# A nanobody against tRNA-specific adenosine deaminase

The surface covered by this nanobody lay where a helix of the target ran alongside a loop and the strand that followed it. The helix offered aliphatic side chains among charged ones, while the loop and strand offered an aspartate and backbone groups available for hydrogen bonding. The target was tRNA-specific adenosine deaminase from Pseudomonadota, an enzyme that converts adenosine to inosine in tRNA.

Target sequence: MARRMTVADDDLLLLRETIRIASEAREAGNHPFGALLASADGSVLLTSGNTYLEDRGTGHAELNVARAAARAYEPEFLATCTLYTSVEPCSMCAGSVYWAGIGRLVYGMPEARLGELTGSNPENLTMSLPCRQVLAAGQRQVKVEGPFPELEDEIAEAHKGFW

Starting nanobody: AVQLQASGGGFVQPGGSLRLSCAASGFTSRIYAMGWFRQAPGKEREFVSAINTILGRTYYADSVKGRFTISRDNSKNTVYLQMNSLRAEDTATYYCAASRPYNIGAESSLYWGQGTQVTVSS

A model of the two together, with the target as the first chain:
């Protein structure tokens, strides 16, 4: 019997692509974070890694993708799209997903685990405000999926030796 | 420079088969989709088939479903279009396309190859 692909299978493949984007950002000297926007059928529309070298502290992968998405697409279309990101977005990035009108957010590794890897590095002093709290405070609903435990070690690998 | 090299066109009788290929070169970033469009004389260019390189998912225009199969080389950057049960209405110039990934900005664009002629005639 042929096995049917599911939405969860698509999510894992697209999250792995964000891990590859994160590695590319690190190779360029930026922080090891990656994000992408996909349409409902899984087509990759936009990608970005972290851009700290150019944009400094607001150069987050998720913000870059959400900002570009808001410029390129109508909110009605974005409500059917998903933003994938390697690590749980901070409150700034969650807000950008909300205001862009993106309907679904999927992340791989939780921010708490990121905090264990970065420690007190001054380039990533993380906030303690979960993205689910940010998004739940809005009048529009955003679906959130994550963490994906099977991907956490793969994601963490891109951070080893960086911080 | 980015190039898409399409080949495999030719003349074939109705009911026959052809296999088109498209090799991509010069890309500095990942290709997320590749596919085929076609244009008959006096008509608008129309979508034929595409493949998502991340998911492996394939897409077909209704007019070709069940007759055409798109596939991708595991070494990547090459796609094929197997065209079976060809009909006169499949006669067109076939163009390979690849989607350009964006980091910032909204301009989606397709890179286009040179066309290859497919002629289906008795």
């Amino acid at each position: 019997m042929a096995r049917r692909m599911t939405v969860a299978d698509d999510d894992l493949l697209l999250l792995r692509e964000t891990i590859r984007i994160a590695s590319e950002a690190r190779e360029a000297g930026n922080h090891p974070f990656g994000a992408l926007l996909a349409s409902a059928d899984g087509s990759v529309l936009l990608t970005s890694g972290n851009t700290y070298l150019e944009d400094r502290g607001t150069g987050h992968a998720e913000l870059n993708v959400a900002r570009a998405a808001a410029r390129a697409y109508e909110p009605e279309f974005l409500a059917t799209c998903t933003l994938y990101t390697s690590v749980e977005p901070c409150s700034m990035c969650a807000g950008s997903v909300y205001w862009a009108g993106i309907g679904r957010l999927v992340y791989g590794m939780p921010e708490a685990r990121l905090g264990e890897l970065t420690g007190s590095n001054p380039e990533n002093l993380t906030m303690s405000l979960p993205c689910r709290q940010v998004l739940a405070a809005g009048q529009r609903q955003v679906k959130v999926e994550g963490p994906f435990p099977e991907l956490e070690d793969e994601i963490a690998e891109a951070h080893k030796g960086f911080w | 420079a980015v190039q898409l090299q399409a080949s495999g066109g030719g003349f074939v009788q109705p009911g026959g088969s052809l296999r088109l290929s498209c090799a991509a070169s010069g890309f500095t970033s990942r290709i997320y989709a590749m596919g085929w469009f076609r244009q008959a004389p006096g008509k608008e260019r129309e979508f034929v088939s595409a493949i998502n390189t991340i998911l492996g998912r394939t897409y077909y225009a209704d007019s070709v479903k069940g007759r055409f199969t798109i596939s991708r080389d595991n070494s990547k950057n090459t796609v094929y279009l197997q065209m079976n049960s060809l009909r006169a209405e499949d006669t067109a110039t076939y163009y390979c396309a690849a989607s350009r990934p964006y980091n910032i900005g909204a301009e989606s664009s397709l890179y286009w190859g040179q066309g290859t002629q497919v002629t289906v005639s008795s």

Residues are numbered sequentially along each chain, without an antibody numbering scheme. All structures were computed, and each change in binding reflects a model's assessment of the predicted interface, not a measurement.

In the starting design, R30 and Y32 of the binder's CDR1 met E17 and R20 on the target helix. CDR2 spanned that helix and the target loop around D41 and G42, and CDR3 reached T47 on the target strand. Each variant was made from the running best and compared with it.

## N52L

Replacing N52 in the binder's CDR2 with leucine made the modelled interaction weaker. The asparagine had formed a hydrogen bond to the backbone of target G42, and the variant could not be placed on the target with confidence. Leucine is close to asparagine in size but has no polar group on its side chain, so the loss of that bond is a plausible cause. The starting design remained the running best.

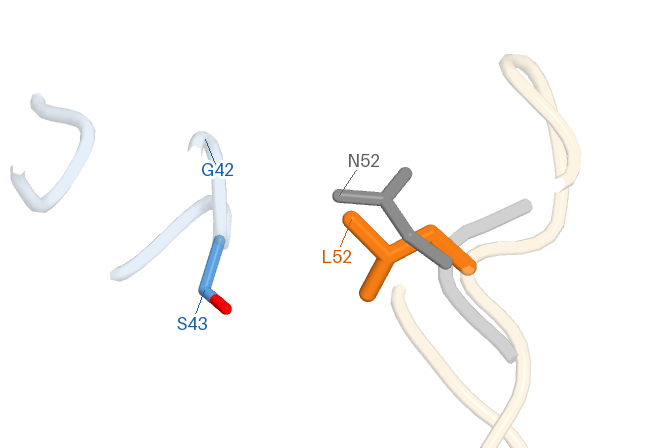
N52L near target G42 and S43, with the variant laid onto the earlier design's pose, the old side chain in gray, the new one in orange and target residues in blue. In every panel, a dashed line is a polar contact in that particular model; a bond that most other predictions lack is treated as absent in the text.

## G105R

The substitution G105R in CDR3 gave a predicted gain and was carried forward. The glycine had only grazed target A68, and the arginine found no consistent partner in this variant, so the contacts did not explain the improvement.

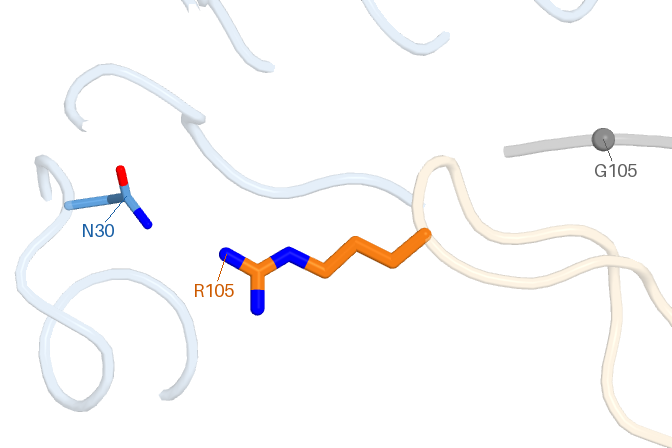
G105R with target N30, the old binder laid onto the new pose.

## P101G and Y102G

With the CDR3 residues P101 and Y102 both changed to glycine, predicted affinity increased. In the running best, both had rested only lightly against target L45, L46 and T47, with the proline also brushing target V44. The new G101 stayed marginal, but G102 formed backbone-to-backbone hydrogen bonds with target V44 and L45.

Glycine permits backbone conformations that other residues resist, and this freedom may have let CDR3 settle along the target strand. Because the substitutions came together, neither could be credited alone. Both joined the running best.

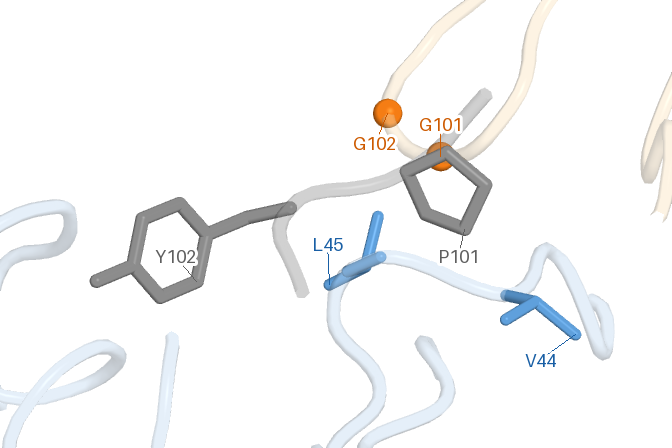
P101G and Y102G beside target V44 and L45, the old binder laid onto the new pose.

## L55K

Lysine in place of L55 in CDR2 brought a large predicted loss. The leucine had nestled against target L13 and L14, also touching target D10 and G42, whereas the lysine variant had no reliable bound arrangement. A positive charge might seem suited to the nearby aspartate, but burying it against leucines would strip away its water at considerable cost. This site probably needed a nonpolar side chain, and L55 was retained.

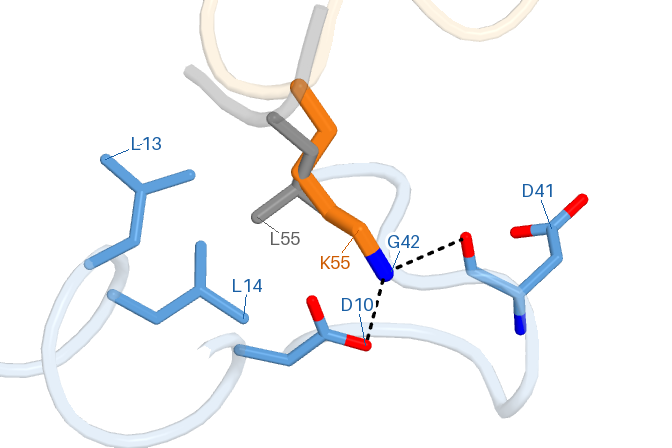
L55K among target D10, L13, L14, D41 and G42.

## R57G and G102P

Combining R57G in CDR2 with G102P in CDR3 produced a far poorer predicted binder, which was set aside. Binder R57 had made a salt bridge with target D10 and a hydrogen bond to the backbone of target D41, while binder G102 had bonded to the backbone of target V44 and L45. After the substitutions, the nanobody's position was uncertain.

Glycine cannot replace arginine's charge or reach, and proline restricts the backbone and lacks an amide hydrogen to donate. Either change, or both, could have been responsible.

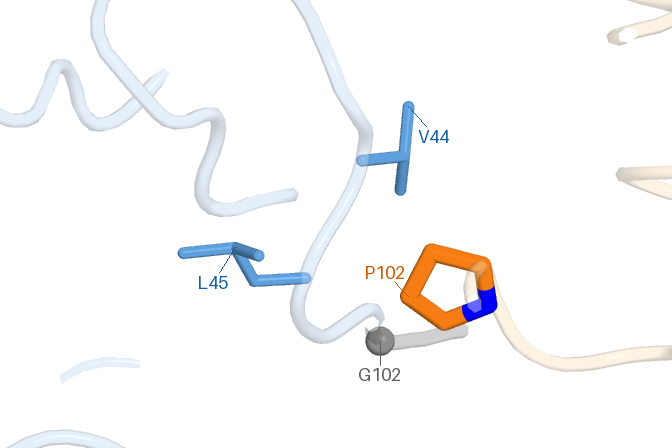
G102P beside target V44 and L45.

## Y32I and G101A

The modelled interaction became much weaker when Y32I in CDR1 was paired with G101A in CDR3. Binder Y32 had hydrogen-bonded to target E17 and R20 while lying against target E17, V44 and T47, linking the helix to the strand. Binder G101 had merely skimmed target V44 and L45. No dependable complex emerged for the variant.

Isoleucine lacks both the ring and the hydroxyl of tyrosine, which made Y32I the likelier cause, although a cost from alanine could not be excluded. Neither substitution was kept.

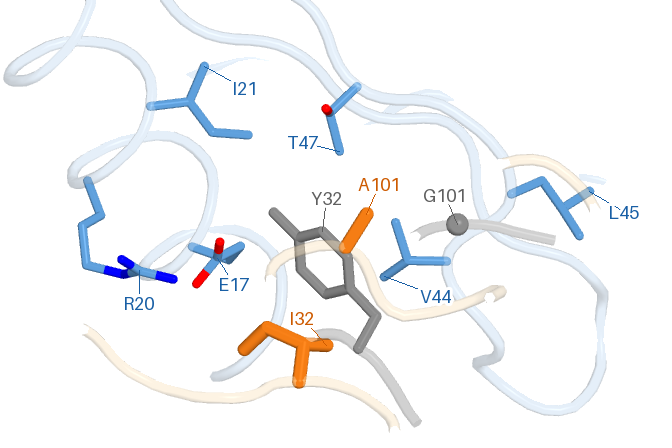
Y32I and G101A with target E17, R20, I21, V44, L45 and T47.

## N103D

Changing N103 in CDR3 to aspartate yielded a better predicted binder, which became the running best. The asparagine had made no lasting contact with the target. The aspartate sat near target D41, where two negative charges would ordinarily repel, so its own contact did not account for the gain. Elsewhere, binder R57 now pressed against target D41, suggesting an indirect benefit from a small adjustment of the interface.

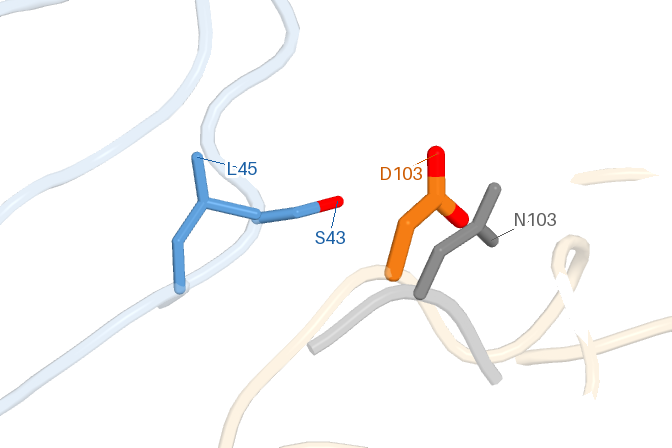
N103D with target S43 and L45.

## Y59H

The CDR2 substitution Y59H left predicted affinity essentially unchanged. Tyrosine had leaned on target D41 and hydrogen-bonded to its backbone, and histidine preserved the packing without the bond. A ring against this part of the target loop appeared to be sufficient, a reminder that a visible hydrogen bond need not contribute much. The running best kept Y59.

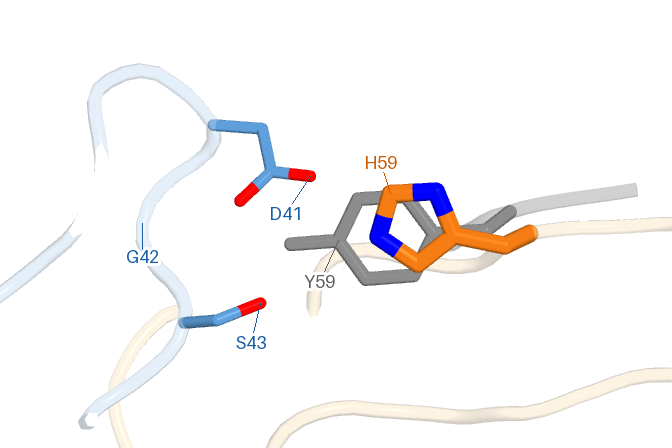
Y59H beside target D41, G42 and S43.

## R30S and L55P

Together, R30S in CDR1 and L55P in CDR2 were expected to hurt binding severely. Binder R30 had lain against target E17 and R20, forming a salt bridge with the glutamate, and binder L55 had covered target L13 and L14. How the variant would sit on the target was left unresolved.

Serine is short and uncharged, while proline offers less nonpolar reach than leucine and can distort a loop. Both substitutions altered residues facing the target helix, and their effects could not be separated. The pair was dropped.

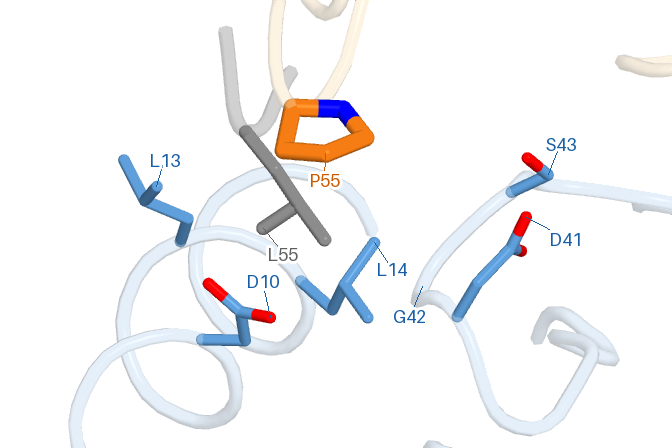
L55P with target D10, L13, L14, D41, G42 and S43.

## G102A

Predicted affinity decreased when G102 in CDR3 became alanine. The backbone hydrogen bonds with target V44 and L45 gave way to a faint touch. Binder R57 also lost its packing against target D41, and binder D103 no longer sat near that residue.

A single methyl group thus had effects beyond its own position. It may have crowded the approach to the strand or disfavored a conformation open to glycine. G102 stayed in the running best.

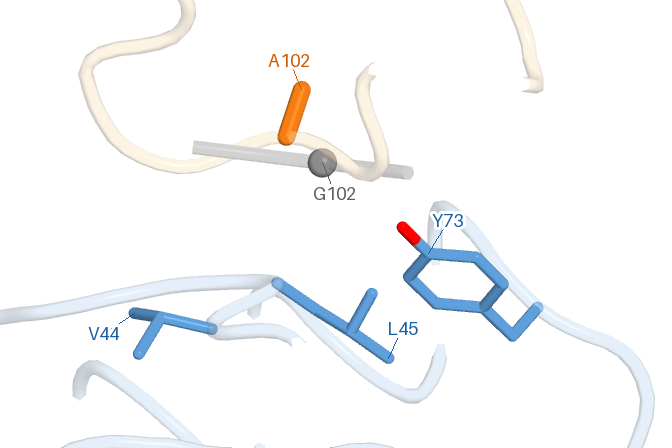
G102A with target V44, L45 and Y73.

## R30L

Leucine at R30 in CDR1 resulted in a predicted loss and was not adopted. The arginine's salt bridge with target E17 and its packing against target E17 and R20 disappeared, and leucine made no consistent contact in return. Binder Y59 also ceased to rest against target D41. Although the arginine had been close to the positively charged target R20, its length and its pairing with the glutamate apparently outweighed that repulsion.

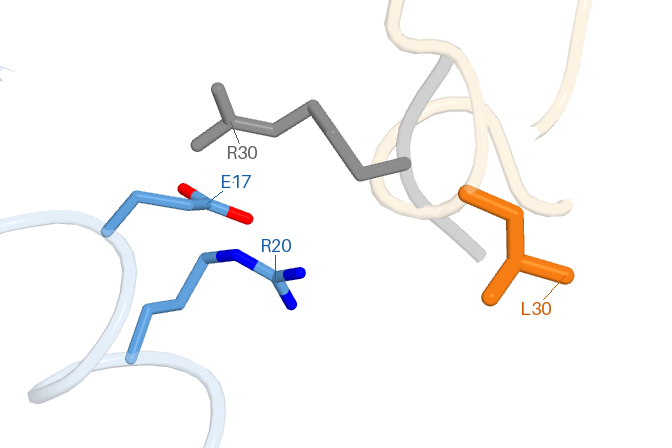
R30L near target E17 and R20.

## R57L

The variant carrying R57L in CDR2 was a poorer predicted binder. Arginine had connected the target's helix and loop through a salt bridge with D10, packing against D41 and a hydrogen bond to the D41 backbone. Leucine managed only a glancing contact with target D41. A shorter, nonpolar side chain was probably ill suited to this acidic region, and R57 was kept.

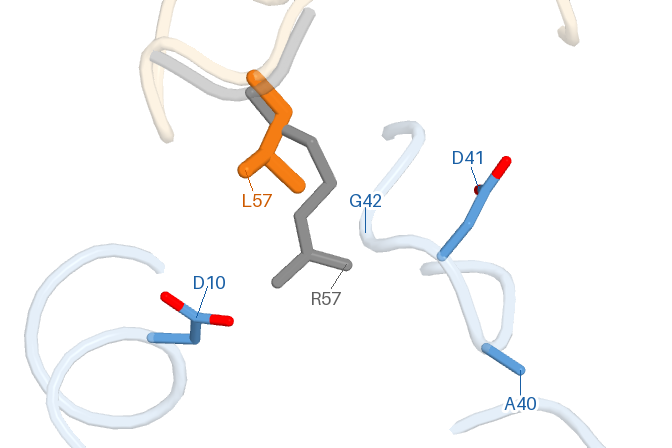
R57L with target D10, A40, D41 and G42.

## G102L

Putting leucine at G102 in CDR3 made the modelled interaction far weaker, and the running best did not change. The backbone bonds with target V44 and L45 were lost, leaving slight contact with the latter. As with alanine, binder R57 stopped packing against target D41, and binder D103 was no longer close to it. The larger penalty for leucine than for alanine fitted the idea that this backbone pairing left little room for a side chain.

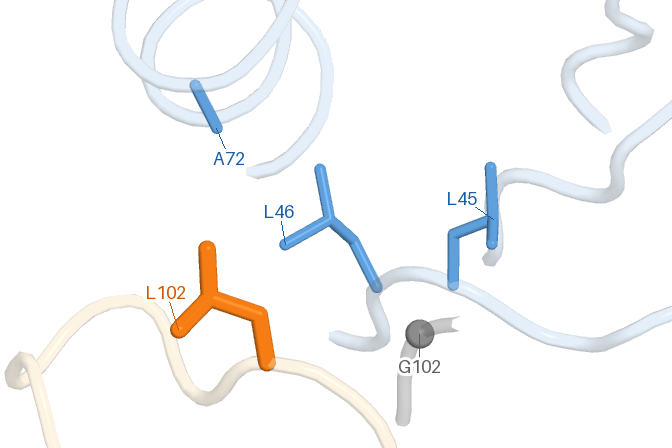
G102L with target L45, L46 and A72, the old binder laid onto the new pose.

## R30E and Y32K

The CDR1 substitutions R30E and Y32K sharply decreased predicted affinity. Both original residues had engaged target E17 and R20, and the variant had no trustworthy placement.

Glutamate at binder position 30 could repel target E17, while lysine at position 32 could not reproduce the ring's fit against target V44 and T47. Each new charge had a possible opposite partner on the target helix, but charge pairing also depends on geometry. The share due to each substitution was unknown, and neither was carried forward.

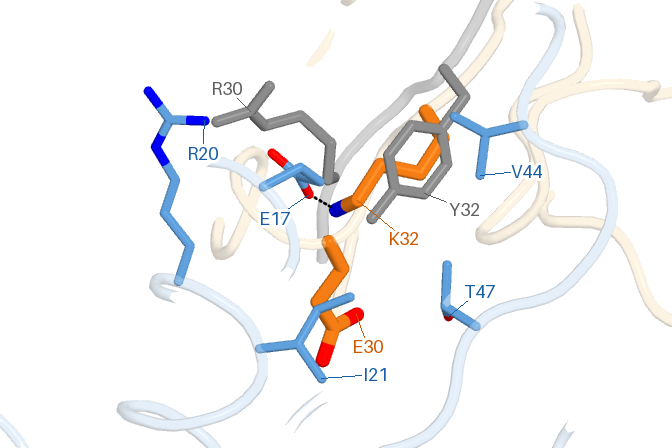
R30E and Y32K with target E17, R20, I21, V44 and T47.

## I54W

Exchanging I54 in CDR2 for tryptophan caused a large predicted loss. Tryptophan kept the isoleucine's contacts with target L13, L14 and E17, reached target V44 and hydrogen-bonded to the backbone of target G42. However, the nanobody moved on the target. Binder L55 left target D10 and L13 and met target S43, binder N52 switched its hydrogen bond from the backbone of target G42 to that of V44, and binder R30 gained a backbone hydrogen bond to target E24.

The bulky ring seems to have displaced its neighbors from better positions, and the added contacts did not compensate. I54 was retained.

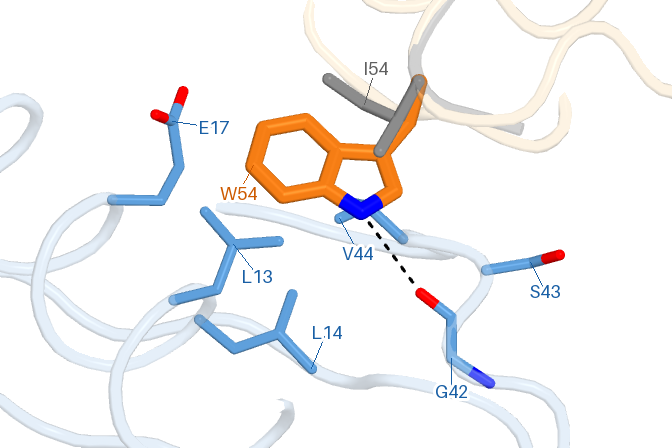
I54W with target L13, L14, E17, G42, S43 and V44, the old binder laid onto the new pose.

## The final design

The best design overall carried P101G, Y102G, N103D and G105R, all in CDR3. It was a far better predicted binder than the start, with a confidently modelled interface. In this complex, binder R105 formed a salt bridge with target D41, a contact not seen when the arginine was introduced.

Final nanobody: AVQLQASGGGFVQPGGSLRLSCAASGFTSRIYAMGWFRQAPGKEREFVSAINTILGRTYYADSVKGRFTISRDNSKNTVYLQMNSLRAEDTATYYCAASRGGDIRAESSLYWGQGTQVTVSS

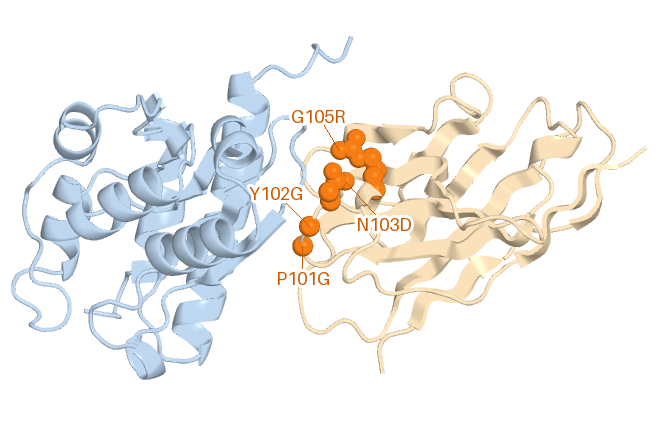
The whole final complex, with the target in pale blue, the binder in pale orange and the side chains that differ from the start as orange spheres.

## What this target wants from a binder

Along the target helix, the predictions favored moderately sized aliphatic residues, binder I54 and L55, over target L13 and L14. They favored arginines on either side, with binder R30 paired to target E17 and binder R57 to target D10. Binder Y32 supplied both a ring and a hydroxyl between helix and strand, although it was never changed alone.

Along the target loop and strand, they favored a small hydrogen-bonding side chain at binder position 52 and glycines at 101 and 102, with the latter pairing backbone to backbone. Binder D103 and R105 were each expected to help, for less certain reasons, and position 59 accepted either tyrosine or histidine.

The predictions argued against leucine in place of binder R30, N52 or R57, a positive charge at position 55, a bulky ring at 54 and even a small side chain at 102.